Designing a minibinder against an Activator of Hsp90 ATPase homologue

The target is the Activator of Hsp90 ATPase homologue 1/2-like C-terminal domain-containing protein from a Chitinophagaceae bacterium.

Target sequence: MESLTLNKKEMAEIHFIKGSINVNANAKEVWAVLTEPDKVKAYLGSAAKTDWKQGSDISWETEQAGTAYQDKGRVLENEANKTLKYTYWSSLAGTEENEENASIISWSLENSMEGLTTLTYLRENIPTLEERAMLEEQLPSMLDEIKRLAEE

Starting binder sequence: NKKKEKEKKLKMYAKNIIIILKILIGMTKEKAEEKKKNGEEVVIAEVVIEVLSSPIGRLLSFLATRNLKNFLKVAAEDDN

Predicted structure:
């Protein structure tokens, strides 16, 4: 009974996840991990093809075990060393490529003092509770990898 | 038309499932080869479970399931 009621409400909702991590580096170093192609590939496993300018397209090119595919996005906001916001559409999601079916990813950097940056991740427009739970489970490892790369 | 749009969706779902399966099979082969090179015993069923339990394997399995559910739903629609 409770599970059935919850499922009805959850099918009507759009979900999000949010997480933060403190990085022992300045915002510039963290920003480099989010934007430089080799560093993006290191924490995502996909090569980001974009100039990161507001309005530009993003193509995440992935090759996994000899099979290639592309995910797509568009840069919504780029304030260097402070805010990076873009859409993300998975080509394997089984949805049409449009804004309604794309997640919105936001990175926020707060460089509170020399050598210390708080990095915050927000992902909105996640279509199901199950997908949110899976992404939320994976989020700490992704943030840890970005921290490691930025502190090198 | 409606019938052509239905067929387009079904092809997209099937293509996505095929891509996901190719990736999972490839990951299994790579893991098995790595174990052989390291002198480890290879039991294929155990390697498959290891791949499917990994973060990437779980995501791919989720996406494959969603594409299959959508395929079956659309296939069952009346296309009058």
């Amino acid at each position: 009974m409770e599970s059935l009621t919850l499922n009805k409400k959850e099918m009507a909702e759009i979900h999000f996840i949010k997480g933060s991590i403190n990085v022992n580096a300045n915002a510039k170093e963290v920003w480099a991990v989010l934007t430089e192609p080799d560093k993006v590939k290191a924490y995502l496993g996909s090569a980001a093809k974009t100039d990161w300018k507001q309005g530009s397209d993003i193509s995440w090119e992935t090759e996994q075990a000899g099979t290639a595919y592309q995910d797509k996005g568009r840069v919504l906001e780029n304030e260097a060393n402070k805010t990076l916001k873009y859409t993300y559409w998975s080509s394997l999601a089984g949805t049409e490529e449009n804004e309604e079916n794309a997640s919105i990813i936001s990175w926020s950097l707060e460089n509170s003092m020399e050598g210390l940056t708080t990095l915050t991740y927000l992902r909105e427009n996640i279509p199901t509770l199950e997908e949110r739970a899976m992404l939320e489970e994976q989020l700490p490892s992704m943030l840890d990898e970005i921290k490691r790369l930025a502190e090198e | 038309n409606k019938k052509k749009e239905k067929e387009k969706k079904l092809k997209m779902y099937a293509k996505n499932i095929i891509i996901i399966l190719k990736i999972l099979i490839g990951m299994t082969k790579e893991k098995a080869e790595e174990k052989k090179k390291n002198g480890e015993e290879v039991v294929i069923a155990e390697v498959v479970i290891e791949v499917l339990s990994s973060p990437i394997g779980r995501l791919l399995s989720f996406l494959a399931t969603r594409n299959l559910k959508n395929f079956l739903k659309v296939a069952a629609e009346d296309d009058n």

All structures and effects on binding here are computed, from a model's assessment of the interface, rather than measured.

1. What happens if we swap the binder's phenylalanine 62 to leucine and arginine 66 to glutamine? Phe62 rests on the target's Glu130, Glu131 and Met134, while Arg66 forms a salt bridge with Glu131 and hydrogen-bonds to the Ala93 backbone. Predicted binding is essentially unchanged. Leu62 keeps the same neighbours and Gln66 finds no lasting partner, suggesting that the arginine's bonds are dispensable here.

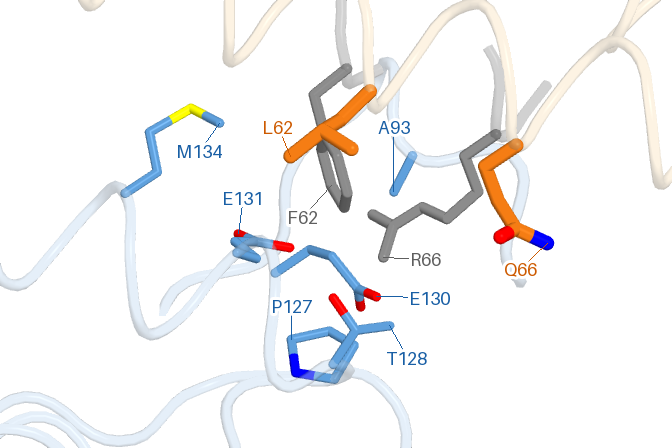
Phenylalanine 62 to leucine and arginine 66 to glutamine near the target's Ala93, Glu130, Glu131 and Met134, with old side chains gray, new ones orange and target residues blue. Dashes in these pictures mark polar contacts in a single prediction; only those that persist from model to model count as bonds in the text.

2. What about lysine 8 to arginine with phenylalanine 62 to tyrosine? Lys8 has no stable contact, and Phe62 lies against the target helix bearing Glu131. Predicted binding improves, and this candidate becomes the parent sequence. Arg8 makes a salt bridge to the target's Glu96, while Tyr62 keeps the ring's packing and adds hydrogen bonds to Thr128 and Glu131. Either swap, or both, could be responsible.

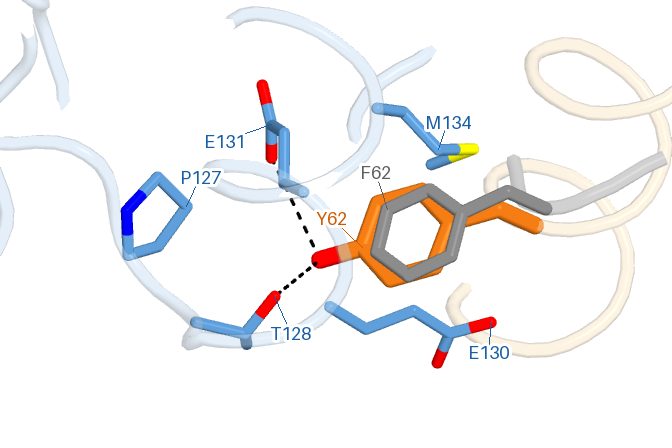
Phenylalanine 62 to tyrosine beside the target's Thr128, Glu130, Glu131 and Met134.

3. How does the binder respond to tyrosine 13 to lysine and leucine 63 to phenylalanine? Tyr13 sits on the target's Gly94, and Leu63 only grazes Leu92 and Ala93. Predicted binding holds level, so the parent sequence stays. Phe63 packs against Ser90, Leu92 and Ala93, but Lys13 hardly reaches Gly94 and the binder's Arg66 loses its backbone hydrogen bond. Gains and losses may cancel.

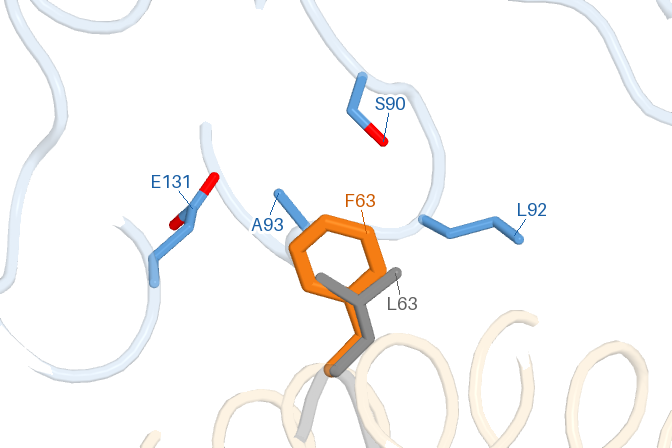
Leucine 63 to phenylalanine near the target's Ser90, Leu92 and Ala93.

4. Does isoleucine 17 to leucine matter? Ile17, in the binder's first helix, has no regular contact with the target. The swap leaves predicted binding about the same. Leu17 makes no contact either, as we might expect for a similar side chain away from the interface.

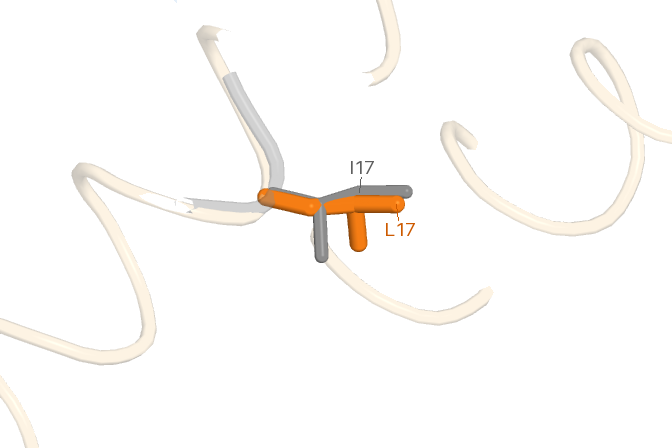
Isoleucine 17 to leucine, with no target residue near enough to draw.

5. Suppose we swap isoleucine 23 to leucine and arginine 66 to phenylalanine? Ile23 lies across the target's strand residues Gln64, Thr67 and Tyr69, while Arg66 links to Ala93, Pro127 and Glu131. Predicted binding is sharply reduced. Leu23 retains only Tyr69, and the binder's Glu30 leaves the target's Ala65. Phe66 touches Ala93 and Thr128 but cannot replace the polar bonds. Either swap could account for the damage.

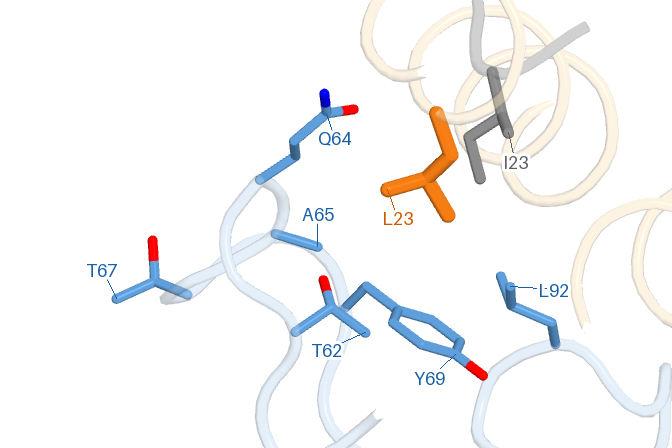
Isoleucine 23 to leucine facing the target's Gln64, Thr67 and Tyr69.

6. What does methionine 12 to leucine do? In the parent sequence, Met12 skims the target loop from Gly94 to Glu96. There is no real change in predicted binding. Leu12 settles on Gly94, while the binder's Arg66 loses its hydrogen bond to Ala93, so this may be an even trade.

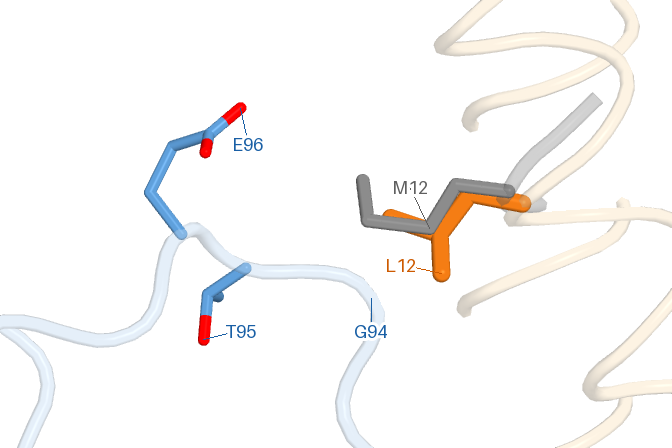
Methionine 12 to leucine beside the target's Gly94, Thr95 and Glu96.

7. How do isoleucine 23 to valine and glutamate 30 to arginine fare together? Ile23 covers the target's Gln64, Thr67 and Tyr69, and Glu30 leans on Ala65. This candidate has reduced predicted binding. The shorter Val23 reaches only Tyr69, and Arg30 just brushes Gln64. The binder's Ile19, Ile20 and Lys22 gain contacts, apparently too little to compensate, though we cannot separate the two swaps.

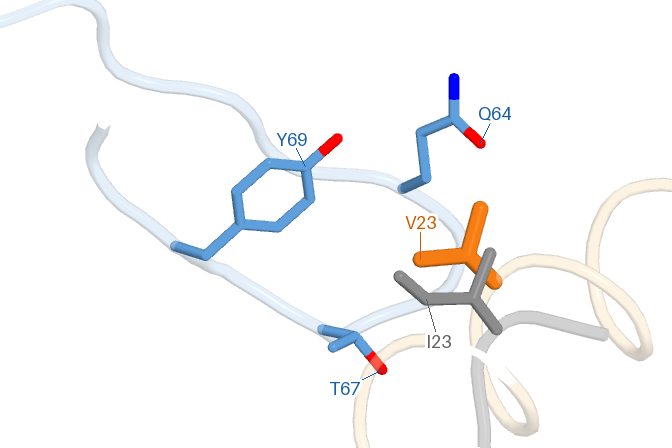
Isoleucine 23 to valine near the target's Gln64, Thr67 and Tyr69.

8. What follows from leucine 63 to arginine? Leu63, in the binder's third helix, makes only glancing contact with the target's Leu92 and Ala93. Predicted binding is unchanged. Arg63 hydrogen-bonds to Ser90 and pairs with Glu131, but it also approaches the target's positively charged Arg123, and the binder's Arg66 loses two contacts. These costs probably offset the new bonds.

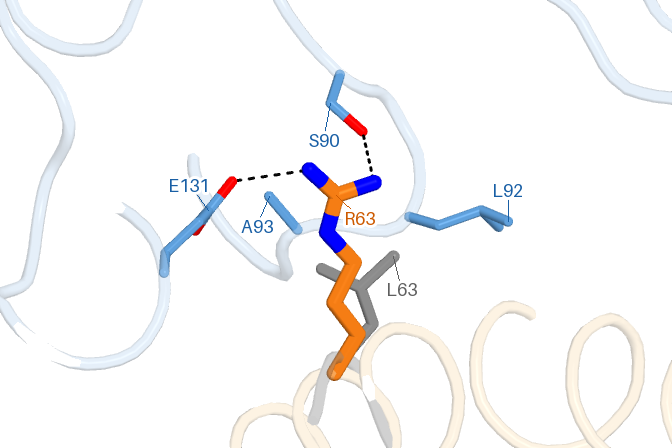
Leucine 63 to arginine among the target's Ser90, Leu92, Ala93 and Glu131.

9. And tyrosine 62 to glutamine with asparagine 67 to methionine? Tyr62 packs against the target helix and bonds to Thr128 and Glu131, while Asn67 hydrogen-bonds to the Leu92 backbone. Predicted binding is greatly reduced. The model cannot place the binder reliably, so no new contacts can be read. Removing a ring and a backbone bond together may be too much, but neither swap is isolated.

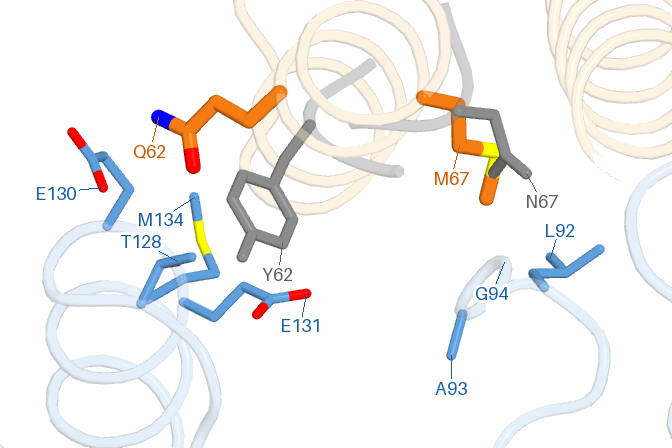
Tyrosine 62 to glutamine and asparagine 67 to methionine near the target's Leu92, Thr128, Glu131 and Met134.

10. What if we swap leucine 63 to tyrosine? Leu63 sits at the edge of contact with the target's Leu92 and Ala93. Predicted binding is improved, giving us a new parent sequence. Tyr63 packs against Leu92, Ala93 and Glu131, and hydrogen-bonds to Glu131. Phenylalanine, in a double swap, supplied packing and arginine supplied polar bonds, each without net gain. Tyrosine likely suits the site by offering both without adding charge.

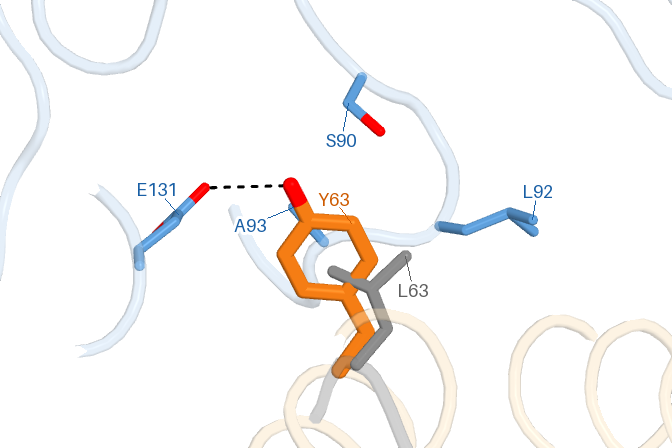
Leucine 63 to tyrosine beside the target's Leu92, Ala93 and Glu131.

11. What is the effect of isoleucine 23 to glutamine? Ile23 still spans the target's Gln64, Thr67 and Tyr69. This single swap reduces predicted binding severely. Gln23 touches only Gln64, and the binder's Glu30 again loses Ala65. Leucine and valine also covered just one of the three residues, so isoleucine's particular shape seems to matter along with its hydrophobicity.

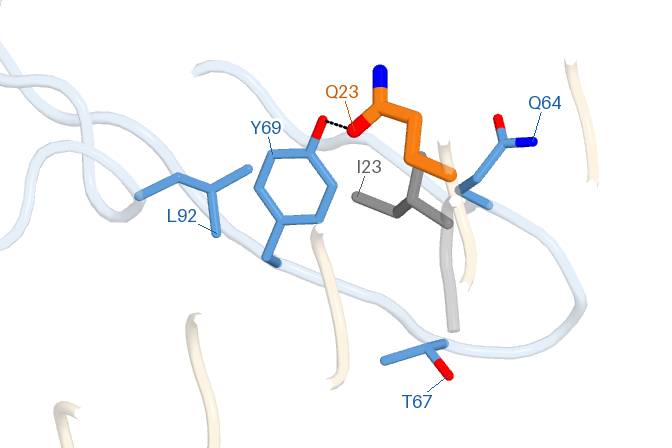
Isoleucine 23 to glutamine facing the target's Gln64, Thr67 and Tyr69.

12. Where does tyrosine 13 to phenylalanine take us? Tyr13 rests against the target's Gly94. Predicted binding stays about where it was. Phe13 makes the same contact, which suggests the hydroxyl contributes little here.

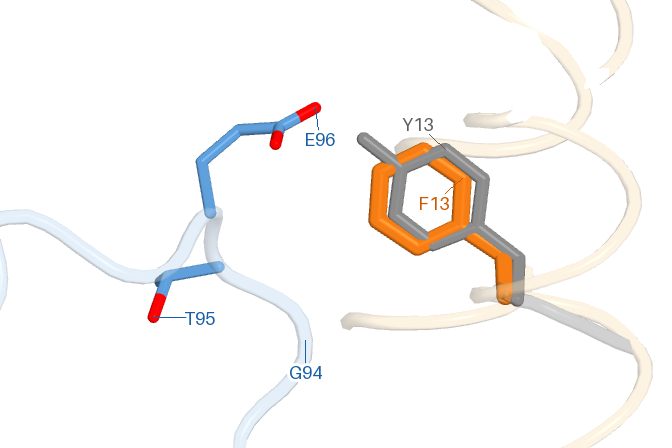
Tyrosine 13 to phenylalanine near the target's Gly94.

13. How about lysine 9 to leucine? Lys9 has only marginal contact with the target's Glu96. The candidate matches the parent sequence in predicted binding. Leu9 does pack against Glu96, but a nonpolar side chain probably gains little beside a charged loop residue.

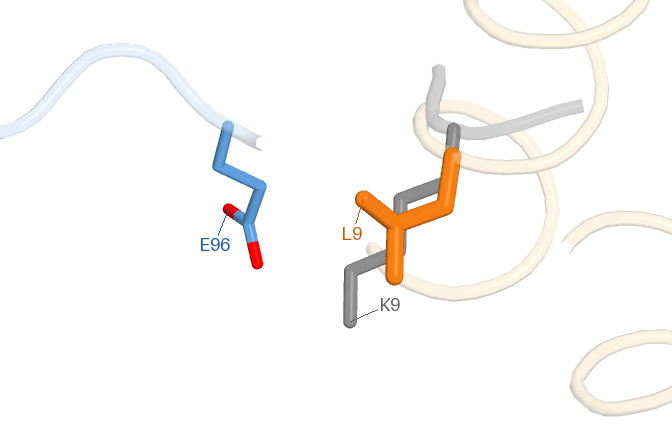
Lysine 9 to leucine beside the target's Glu96.

14. What comes of tyrosine 13 to glutamate? The Tyr13 ring lies on the target's Gly94. Predicted binding is reduced. Glu13 has no persistent contact, yet lysine nearly lost that contact too, in a double swap, without a net penalty. Negative charge near the target's Glu96 is therefore a plausible additional cause.

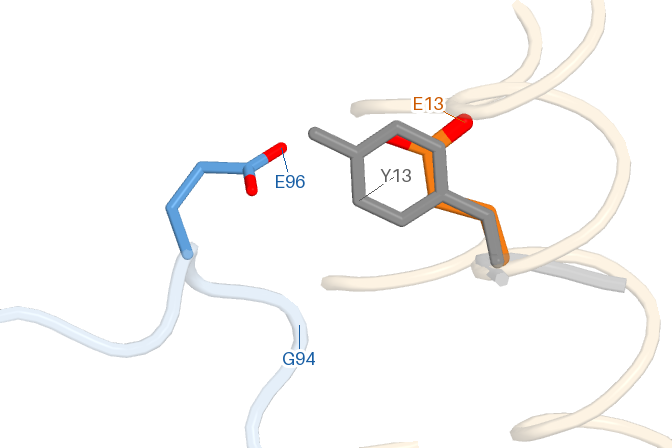
Tyrosine 13 to glutamate near the target's Gly94 and Glu96.

15. What should we expect from tyrosine 62 to asparagine? Tyr62 hydrogen-bonds to the target's Thr128 and covers Glu130, Glu131 and Met134. Predicted binding is about unchanged. Asn62 scarcely touches Glu130, and the binder's Arg66 loses its salt bridge, while its Leu59 gains contact with Glu131. The contacts do not explain this tolerance, though the neighbouring Tyr63 may make the ring less necessary.

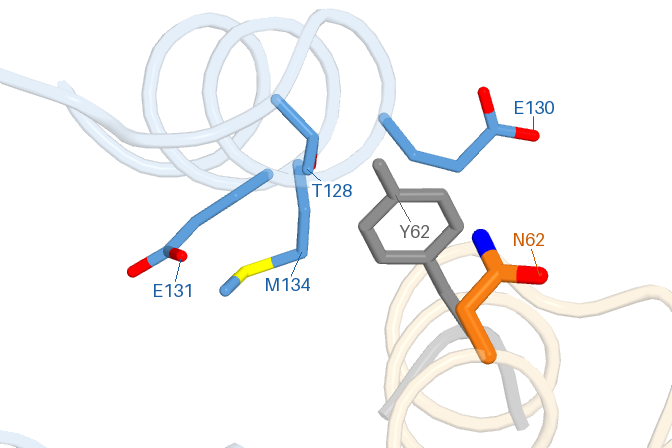
Tyrosine 62 to asparagine by the target's Thr128, Glu130, Glu131 and Met134.

16. Does isoleucine 56 to asparagine make a difference? Ile56 lightly brushes the target's Gln138. We see no clear shift in predicted binding. Asn56 hydrogen-bonds to the target's Gln64, but such a bond may gain little over the bonds both groups could make with water.

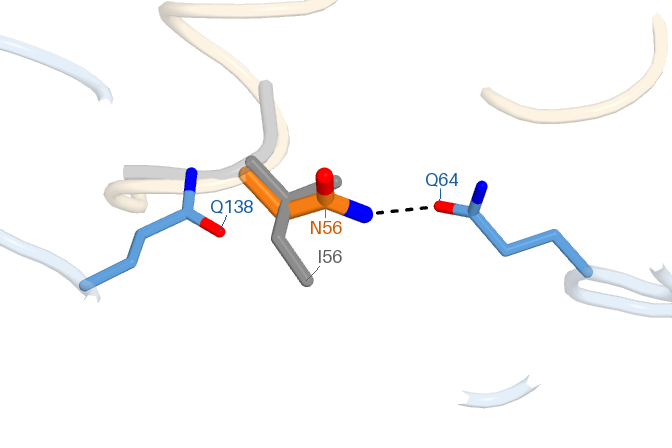
Isoleucine 56 to asparagine near the target's Gln64 and Gln138.

17. What happens with arginine 8 to alanine and arginine 66 to tyrosine? Arg8 pairs with the target's Glu96, while Arg66 pairs with Glu131, bonds to the Ala93 backbone and touches Gly94. Predicted binding is much reduced. Ala8 reaches nothing, Tyr66 only skims Ala93 and Thr128, and the binder's Asn16 loses its bond to the Ser91 backbone. Losing both salt bridges may be the cause. Since glutamine was tolerated at 66 in the first candidate, a poorly fitting ring is also possible.

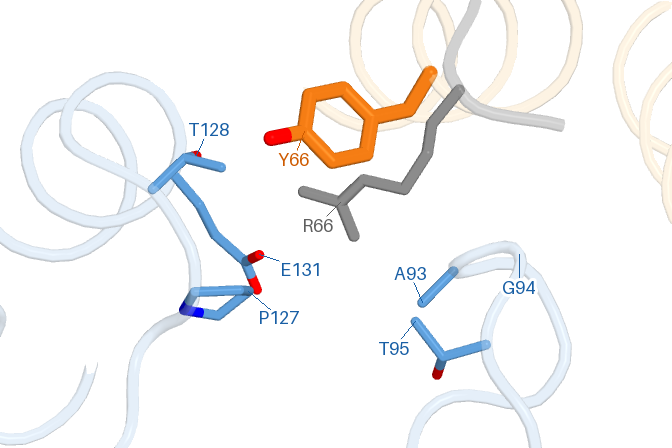
Arginine 66 to tyrosine near the target's Ala93, Gly94, Thr128 and Glu131.

The best design is candidate 10, which carries lysine 8 to arginine, phenylalanine 62 to tyrosine and leucine 63 to tyrosine. Its predicted binding is greatly improved over the start, and its interface is modelled with confidence.

Final binder sequence: NKKKEKERKLKMYAKNIIIILKILIGMTKEKAEEKKKNGEEVVIAEVVIEVLSSPIGRLLSYYATRNLKNFLKVAAEDDN

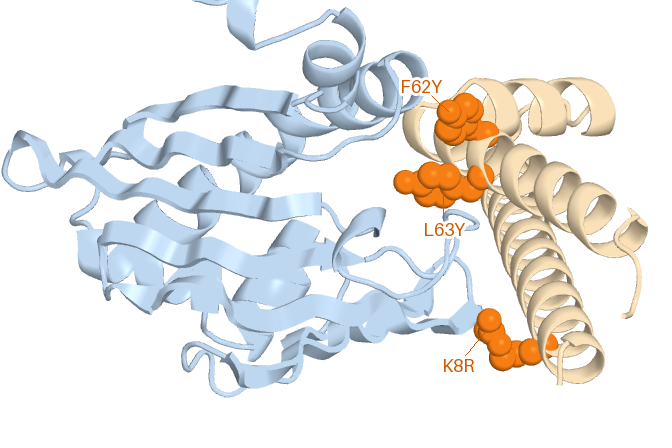
The final complex, with the target pale blue, the binder pale orange and side chains that differ from the start as orange spheres.

What does this target want from a binder? In the first helix, the predictions favor isoleucine at 23, spanning the target's Gln64, Thr67 and Tyr69, with the binder's Ile19 and Ile20 against Leu92. In the third helix, they favor tyrosine at 63, linking the target's Leu92 and Ala93 to Glu131. Tyrosine fits at 62, although that position accepts smaller residues.

The favored design also sets Arg8, Arg58 and Arg66 against the target's Glu96, Glu137 and Glu131, and bonds Asn16, Asn67 and Asn70 to the backbone of the target loop from Ser91 to Gly94. None of these was tested alone. The predictions argue against replacing Ile23 or putting glutamate at 13. Less certainly, because the swaps came in pairs, they discourage an aromatic ring at 66 and replacing Tyr62 and Asn67 together. Extra contacts at binder positions 9, 12 and 56 bring no predicted gain.